# Swaps in a minibinder against a DUF3291 domain-containing protein

The target was a DUF3291 domain-containing protein from Actinomycetota.

Target sequence: MTVAFEGFHLAEVNLAKARHEMNDPRMAGFVDNLDRINTLGDESPGWVWRYQDDSGAAIDTQVFDDPLMFINLTVWESMEDLRAFTVEGEHVGFLRRRLEWFDRIPALPMLTMWWIRAGTPPTLDDVVERVHHLRDHGPTPYAFTFKDHFPPEG

Starting binder: DEDEFEELLDELIEEVADLAEKLNESGKLTEEDIKTLKAYEKILEKLAEEFKDEKDEEKKNKYQYVIEEILIILTILLERNEQ

Predicted starting complex, target first:
């Protein structure tokens, strides 16, 4: 069943620590496939928006004062749309190769979700605030996960 | 052994990908498939807990990343099948 709330969209951010700078040849497999994976998401049912820097992706973006941190910030019409994309066959197939390029970021959640009012794209400041809230409080209506999720407040 | 652990992860990823494709194509998983997913979830949760004590930070962060990614997929597959 699709979980959607009138006037709200779902923001989701995932974080990972790149093992090398994005211009390092050892990251080429990731960088060369990034446009295809982003396009897969962009064309998925319920996709609304993704964060893009001047590269067209997020490879030139720095948050949390860590140049090796990679973020993927997206917005979806419903949680089920995001679930469907997340388990899409080509996307899951790419998972194995992520071992070549990324590690877990210690002490930060890998995935954080929150509701936004439709038409108000999240900012990088929002990412920092929501990720820290999830880290410090666990899942709440302000910041949550697939396993422990909430409807929009108010 | 690191080589044996990576082989285990490869096998789990392949099986999870196969079951995701099955669910996407047919709309449901068999009772046996569900038991398999739940067994993998339990194994991976135990491994993630054991890695909290791993002293090699690079090894810990490498394998926790993959384990948590697989666990996210398993959670979604189990929730979608129940709906």
């Amino acid at each position: 069943m699709t979980v959607a709330f009138e006037g709200f969209h779902l923001a989701e951010v995932n974080l990972a620590k790149a093992r090398h700078e994005m211009n390092d040849p050892r990251m080429a497999g990731f960088v060369d496939n990034l446009d295809r994976i982003n396009t897969l998401g962009d064309e998925s049912p319920g996709w609304v928006w993704r964060y893009q820097d001047d590269s067209g992706a997020a490879i030139d973006t720095q948050v949390f004062d860590d140049p090796l941190m990679f973020i993927n910030l997206t917005v979806w019409e419903s949680m089920e749309d995001l679930r469907a994309f997340t388990v899409e066959g080509e996307h899951v197939g790419f998972l194995r190769r992520r071992l070549e390029w990324f590690d877990r970021i210690p002490a930060l959640p890998m995935l954080t979700m929150w509701w936004i009012r439709a038409g108000t794209p999240p900012t990088l400041d929002d990412v920092v605030e929501r990720v820290h809230h999830l880290r410090d409080h666990g899942p709440t209506p302000y910041a949550f996960t697939f396993k422990d999720h909430f409807p929009p407040e108010g | 052994d690191e080589d044996e652990f990576e082989e285990l992860l490869d096998e789990l990823i392949e099986e999870v990908a196969d079951l995701a494709e099955k669910l996407n194509e047919s709309g449901k998983l068999t009772e046996e498939d569900i038991k398999t997913l739940k067994a993998y979830e339990k194994i991976l949760e135990k491994l993630a807990e054991e890695f909290k004590d791993e002293k090699d930070e690079e090894k810990k962060n490498k394998y926790q990343y993959v384990i948590e990614e697989i666990l996210i997929i398993l959670t979604i597959l189990l929730e979608r099948n129940e709906q």

Nothing was measured experimentally; all structures and binding effects were computed predictions.

## Trial 1: D to N at position 10

Here D to N at position 10 kept predicted binding steady. Binder D10 had only grazed target R96, and N10 grazed R96 and L99, so the negative charge apparently contributed little. The starting design remained the baseline.

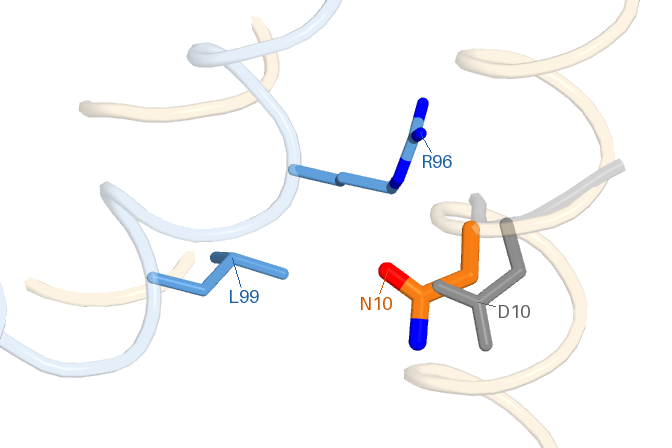
D to N at position 10, with the old side chain gray, the new one orange, and target R96 and L99 blue. In every panel, a dashed line is a polar contact in that particular model; the discussion ignores those that don't recur across predictions.

## Trial 2: E to Q at position 79

Swapping E to Q at position 79 was expected to make binding tighter. Binder E79 had formed a salt bridge with target R83. Q79 instead lay against R83, hydrogen-bonding to it and to the backbone of target F146. An amide can donate hydrogen bonds as well as accept them, which may explain its advantage over a carboxylate. Binder Q83 also gained a hydrogen bond to target E80. This became the baseline.

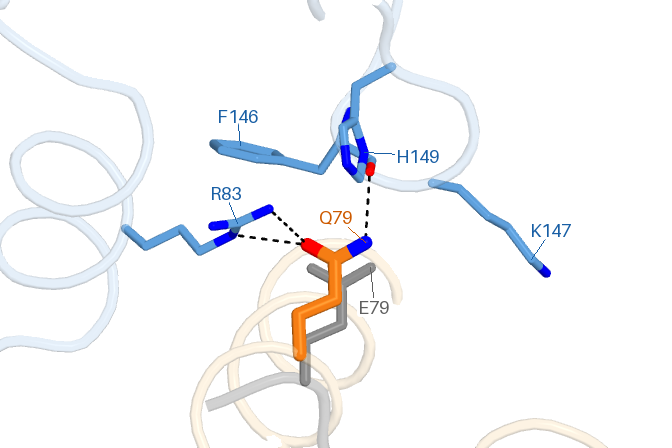
E to Q at position 79, with target R83, F146, K147 and H149.

## Trial 3: E to D at position 14

Applied to this binder, E to D at position 14 was predicted to be neutral. Binder E14 had no stable target contact, whereas D14 formed a salt bridge with target R96. Competition from water may have offset that attraction. The baseline stayed.

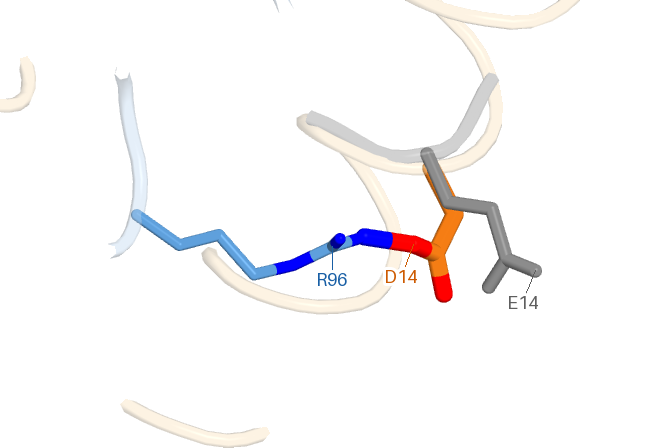
E to D at position 14, with target R96.

## Trial 4: N to Q at position 61

N to Q at position 61 was likely a wash for predicted binding. Both residues touched target D103 and P106 and made a backbone-to-backbone hydrogen bond with target R104, although Q61 no longer nestled against R104. That bond needs no particular side chain, which probably explains the tolerance. N61 was kept.

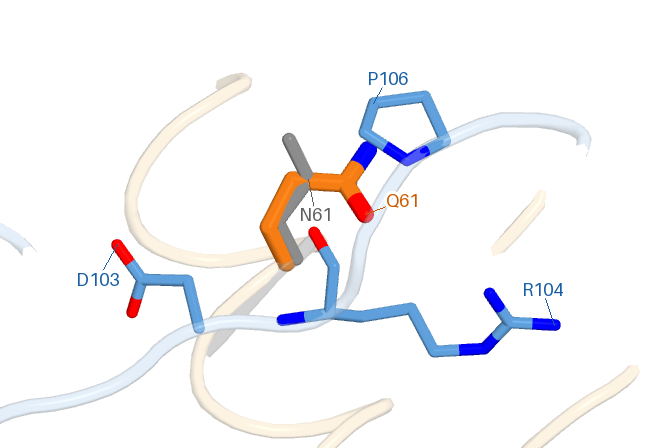
N to Q at position 61, with target D103, R104 and P106.

## Trial 5: Q to N at position 64, E to A at position 68

Here Q to N at position 64 with E to A at position 68 lowered predicted binding. The shorter N64 only brushed target R104, where Q64 had rested. A68 still touched target M110 but lost the packing and salt bridge with R104. Binder E41 and E45 also lost salt bridges to target K147, and binder N24 its hydrogen bond to target V87. Releasing R104 plausibly contributed, though neither swap was isolated. Both were dropped.

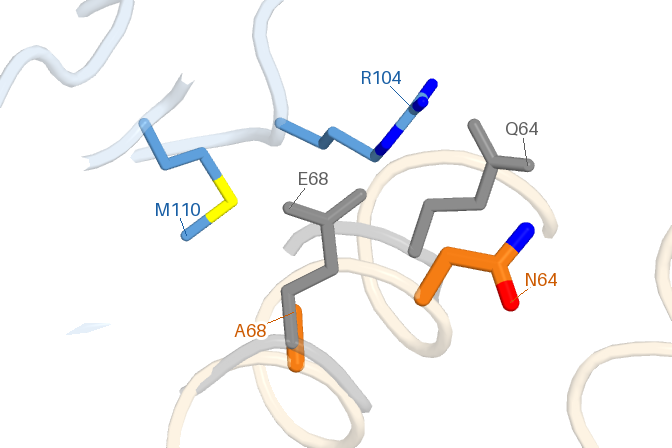
Q to N at position 64 and E to A at position 68, with target R104 and M110.

## Trial 6: A to V at position 17, I to V at position 76

Adding A to V at position 17 and I to V at position 76 was expected to tighten binding. In helix 1, V17 settled against target V92, which A17 had scarcely reached. In helix 3, V76 retained isoleucine's contacts with target R83, T86, V87 and F146. Binder E14 and Y63 also came against target R96 and L99, respectively. Better hydrophobic fit was a plausible cause, with credit belonging to the pair. This became the baseline.

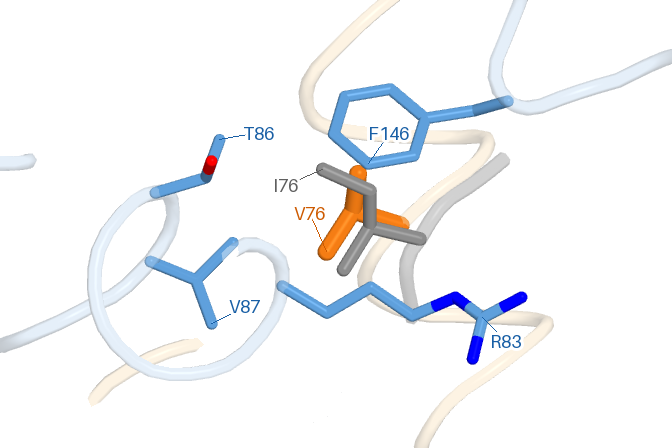
I to V at position 76, with target R83, T86, V87 and F146.

## Trial 7: A to T at position 20, Q to F at position 83

Applied together, A to T at position 20 and Q to F at position 83 were predicted to be detrimental. T20 met target V87 more fully than alanine had. At the binder's tail, F83 still touched target M1 but lost glutamine's hydrogen bonds to the M1 backbone and target E80, perhaps outweighing the added packing. The baseline stayed.

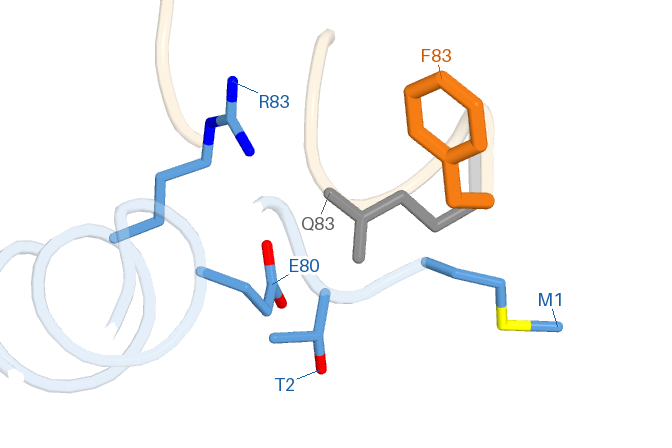
Q to F at position 83, with target M1, T2, E80 and R83.

## Trial 8: N to A at position 61

N to A at position 61 was likely a wash in the predictions. Alanine preserved the contact with target D103 and the backbone hydrogen bond with target R104, again suggesting that the main chain did the work here. The swap was not kept.

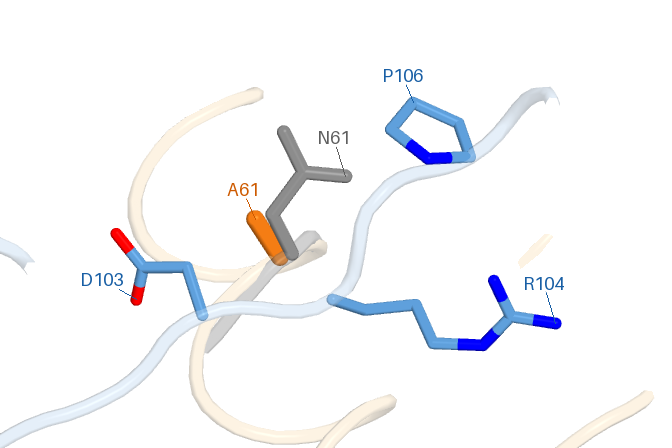
N to A at position 61, with target D103, R104 and P106.

## Trial 9: E to M at position 14, R to E at position 80

Here E to M at position 14 with R to E at position 80 lowered computed binding. M14 lost the salt bridge to target R96 that E14 made in this baseline. Replacing binder R80 removed its salt bridge with target E80 and contact with target A84, leaving it touching target R83. Placing an acid near the target's own glutamate probably hurt, but either swap could have contributed. Neither was kept.

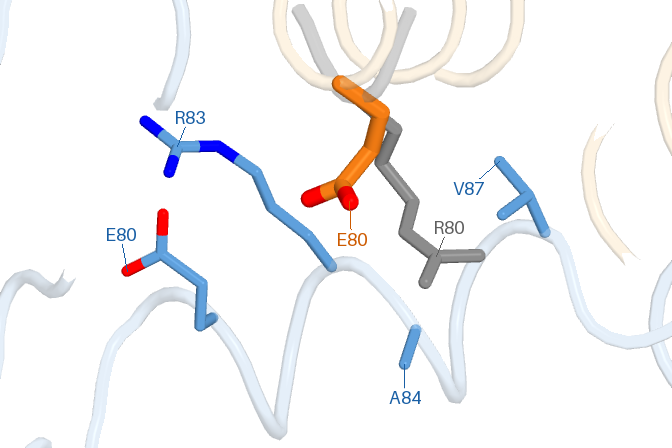
R to E at position 80, with target E80, R83, A84 and V87.

## Trial 10: Y to Q at position 63, I to V at position 73

Adding Y to Q at position 63 and I to V at position 73 was expected to make binding weaker. Q63 lost tyrosine's contact with target L99, while V73 still touched target V92. Binder E14 also let go of target R96. Both swaps removed nonpolar surface facing hydrophobic target residues, a possible shared cost. The baseline stayed.

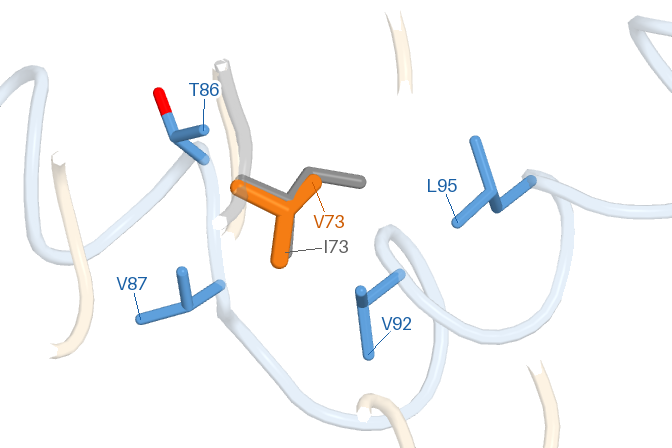
I to V at position 73, with target T86, V87, V92 and L95.

## Trial 11: E to I at position 50

Applied to this binder, E to I at position 50 was predicted to be neutral. Neither residue at this helix 2 site engaged the target, which presumably explained the indifference to charge. E50 was kept.

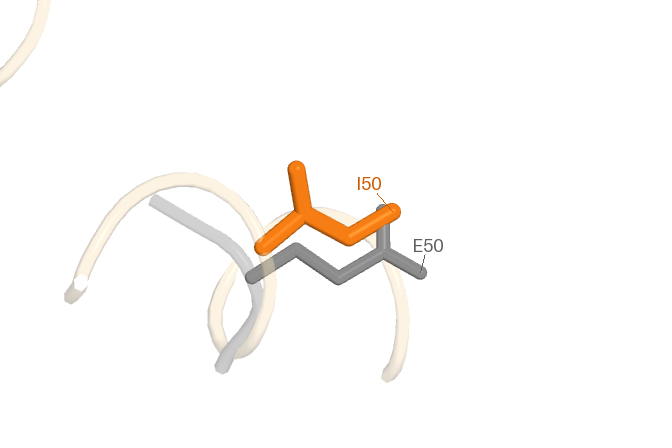
E to I at position 50, with no target residue near enough to draw.

## Trial 12: T to A at position 75, Q to E at position 83

T to A at position 75 with Q to E at position 83 was likely a large setback for predicted binding. A75 lost threonine's contacts with target F146 and K147, and binder E83 lost glutamine's hold on target M1 and E80. A glutamate side chain cannot donate hydrogen bonds as an amide does, and target E80 may have repelled it. The two effects could not be separated, and both swaps were dropped.

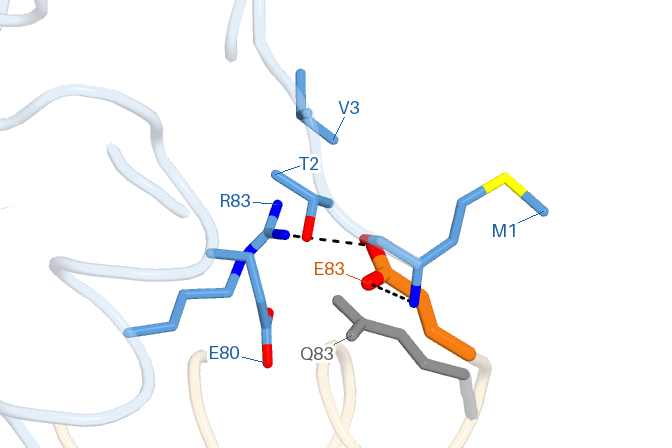
Q to E at position 83, with target M1, T2, V3, E80 and R83.

## Trial 13: Y to S at position 65

Here Y to S at position 65 kept modelled binding steady. Serine gave up the ring's contacts with target A16, F102 and M110, retained those with D103 and R104, and hydrogen-bonded to target R98. The new bond may have compensated, or the ring mattered less than its contacts suggested. Y65 stayed.

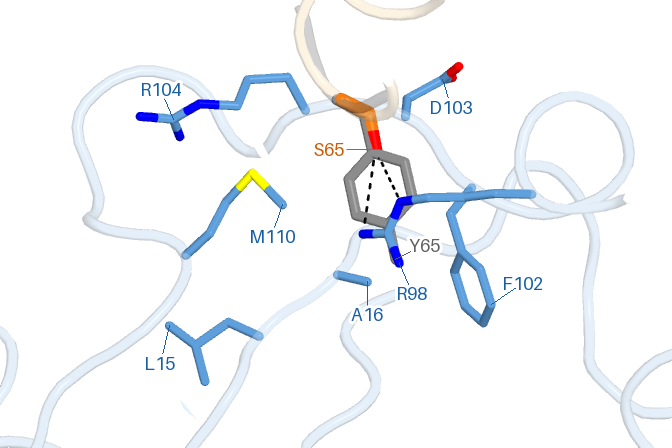
Y to S at position 65, with target A16, R98, F102, D103, R104 and M110.

## Trial 14: E to Q at position 6

Swapping E to Q at position 6 was expected to leave binding no different. Binder E6 had leaned on target L99, whereas Q6 only skimmed it. Contact between a polar side chain and leucine was probably worth little. The baseline stayed.

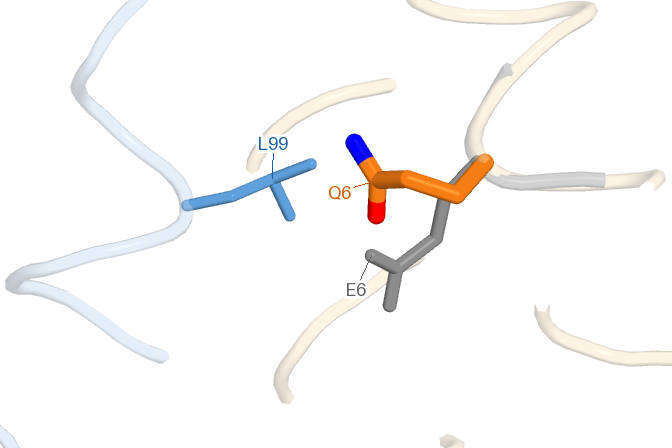
E to Q at position 6, with target L99.

## Trial 15: A to M at position 20, Q to W at position 83

Applied together, A to M at position 20 and Q to W at position 83 were predicted to be strongly detrimental. M20 pressed against target V87 and V92, which alanine had grazed. W83 lay on target M1 and T2 but lost the hydrogen bonds to target M1 and E80. Binder E14 also lost its salt bridge with target R96. Added bulk apparently could not replace polar contacts. Neither swap was kept.

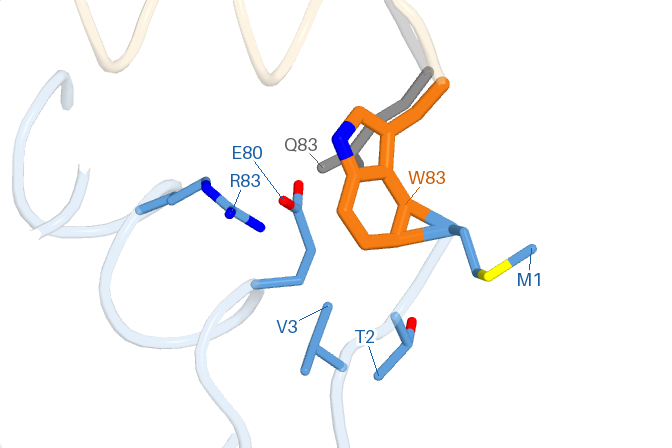
Q to W at position 83, with target M1, T2, V3, E80 and R83.

## Trial 16: V to L at position 76, R to A at position 80

V to L at position 76 with R to A at position 80 was likely a major setback for computed binding. L76 touched the same target residues as valine, while A80 lost arginine's salt bridge with target E80 and its contacts with target R83 and A84. Together with trial 9, this suggested that binder R80 mattered, although leucine might also have fitted poorly. The baseline stayed.

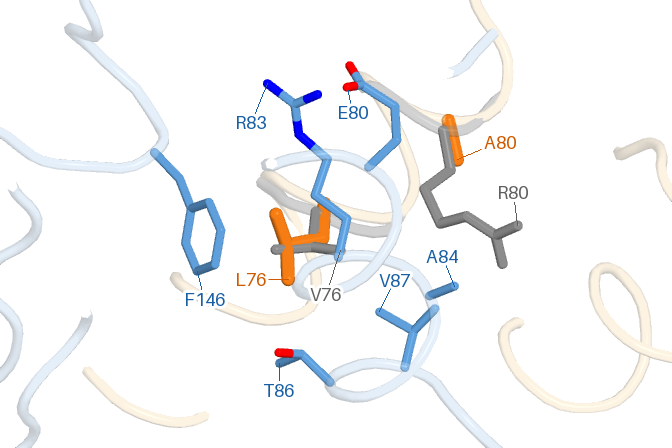
V to L at position 76 and R to A at position 80, with target E80, R83, A84, T86, V87 and F146.

## Trial 17: E to I at position 41, Y to R at position 65

Here E to I at position 41 with Y to R at position 65 lowered predicted binding. I41 lost glutamate's salt bridge with target K147. R65 kept tyrosine's contacts and added a hydrogen bond to the backbone of target L15. The cost may have come from the missing bridge or from new positive charge beside target R104. Both swaps were dropped.

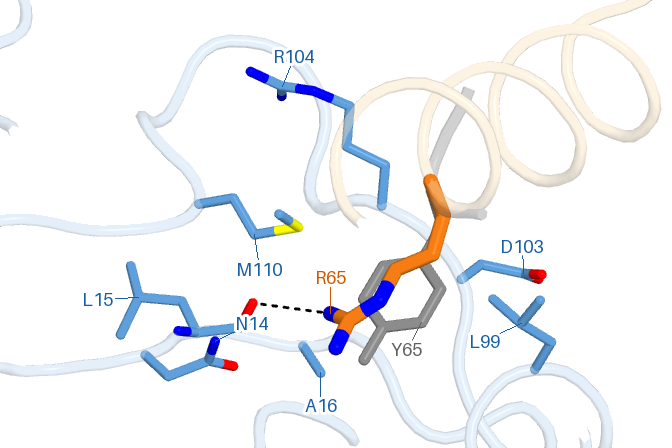
Y to R at position 65, with target L15, A16, D103, R104 and M110.

## The final design

The best design came from trial 6 and was predicted to bind far better than the start. It carried A to V at position 17, I to V at position 76 and E to Q at position 79.

Final binder: DEDEFEELLDELIEEVVDLAEKLNESGKLTEEDIKTLKAYEKILEKLAEEFKDEKDEEKKNKYQYVIEEILIILTVLLQRNEQ

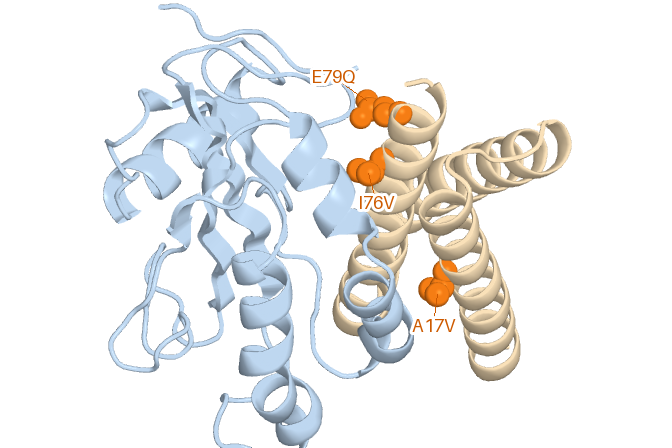
The final complex, with the target pale blue, the binder pale orange and the changed side chains as orange spheres.

## What this target wants from a binder

The predictions favored an interface carried by helix 3, with specific polar groups near its end. Binder Q79, the only swap to help alone, offered an amide to target R83 and the F146 backbone. Paired swaps supported keeping positive binder R80 against target E80, and the amide of binder Q83 against target M1 and E80.

In the middle, the predictions favored hydrophobic packing: binder V17 and I73 on target V92, binder V76 on target V87 and F146, and binder Y63 on target L99. They also favored keeping binder T75 beside target F146 and K147, and acids facing the target's bases, notably binder E68 at target R104 and binder E41 at target K147.

Changes to avoid, all inferred from paired swaps, included aromatic or acidic residues at binder position 83, glutamate or alanine at 80, and loss of the acids at 41 and 68. Larger residues at 20 appeared only in disfavored pairs. The single swaps tried at binder positions 6, 10, 14, 50, 61 and 65 left predicted binding about the same.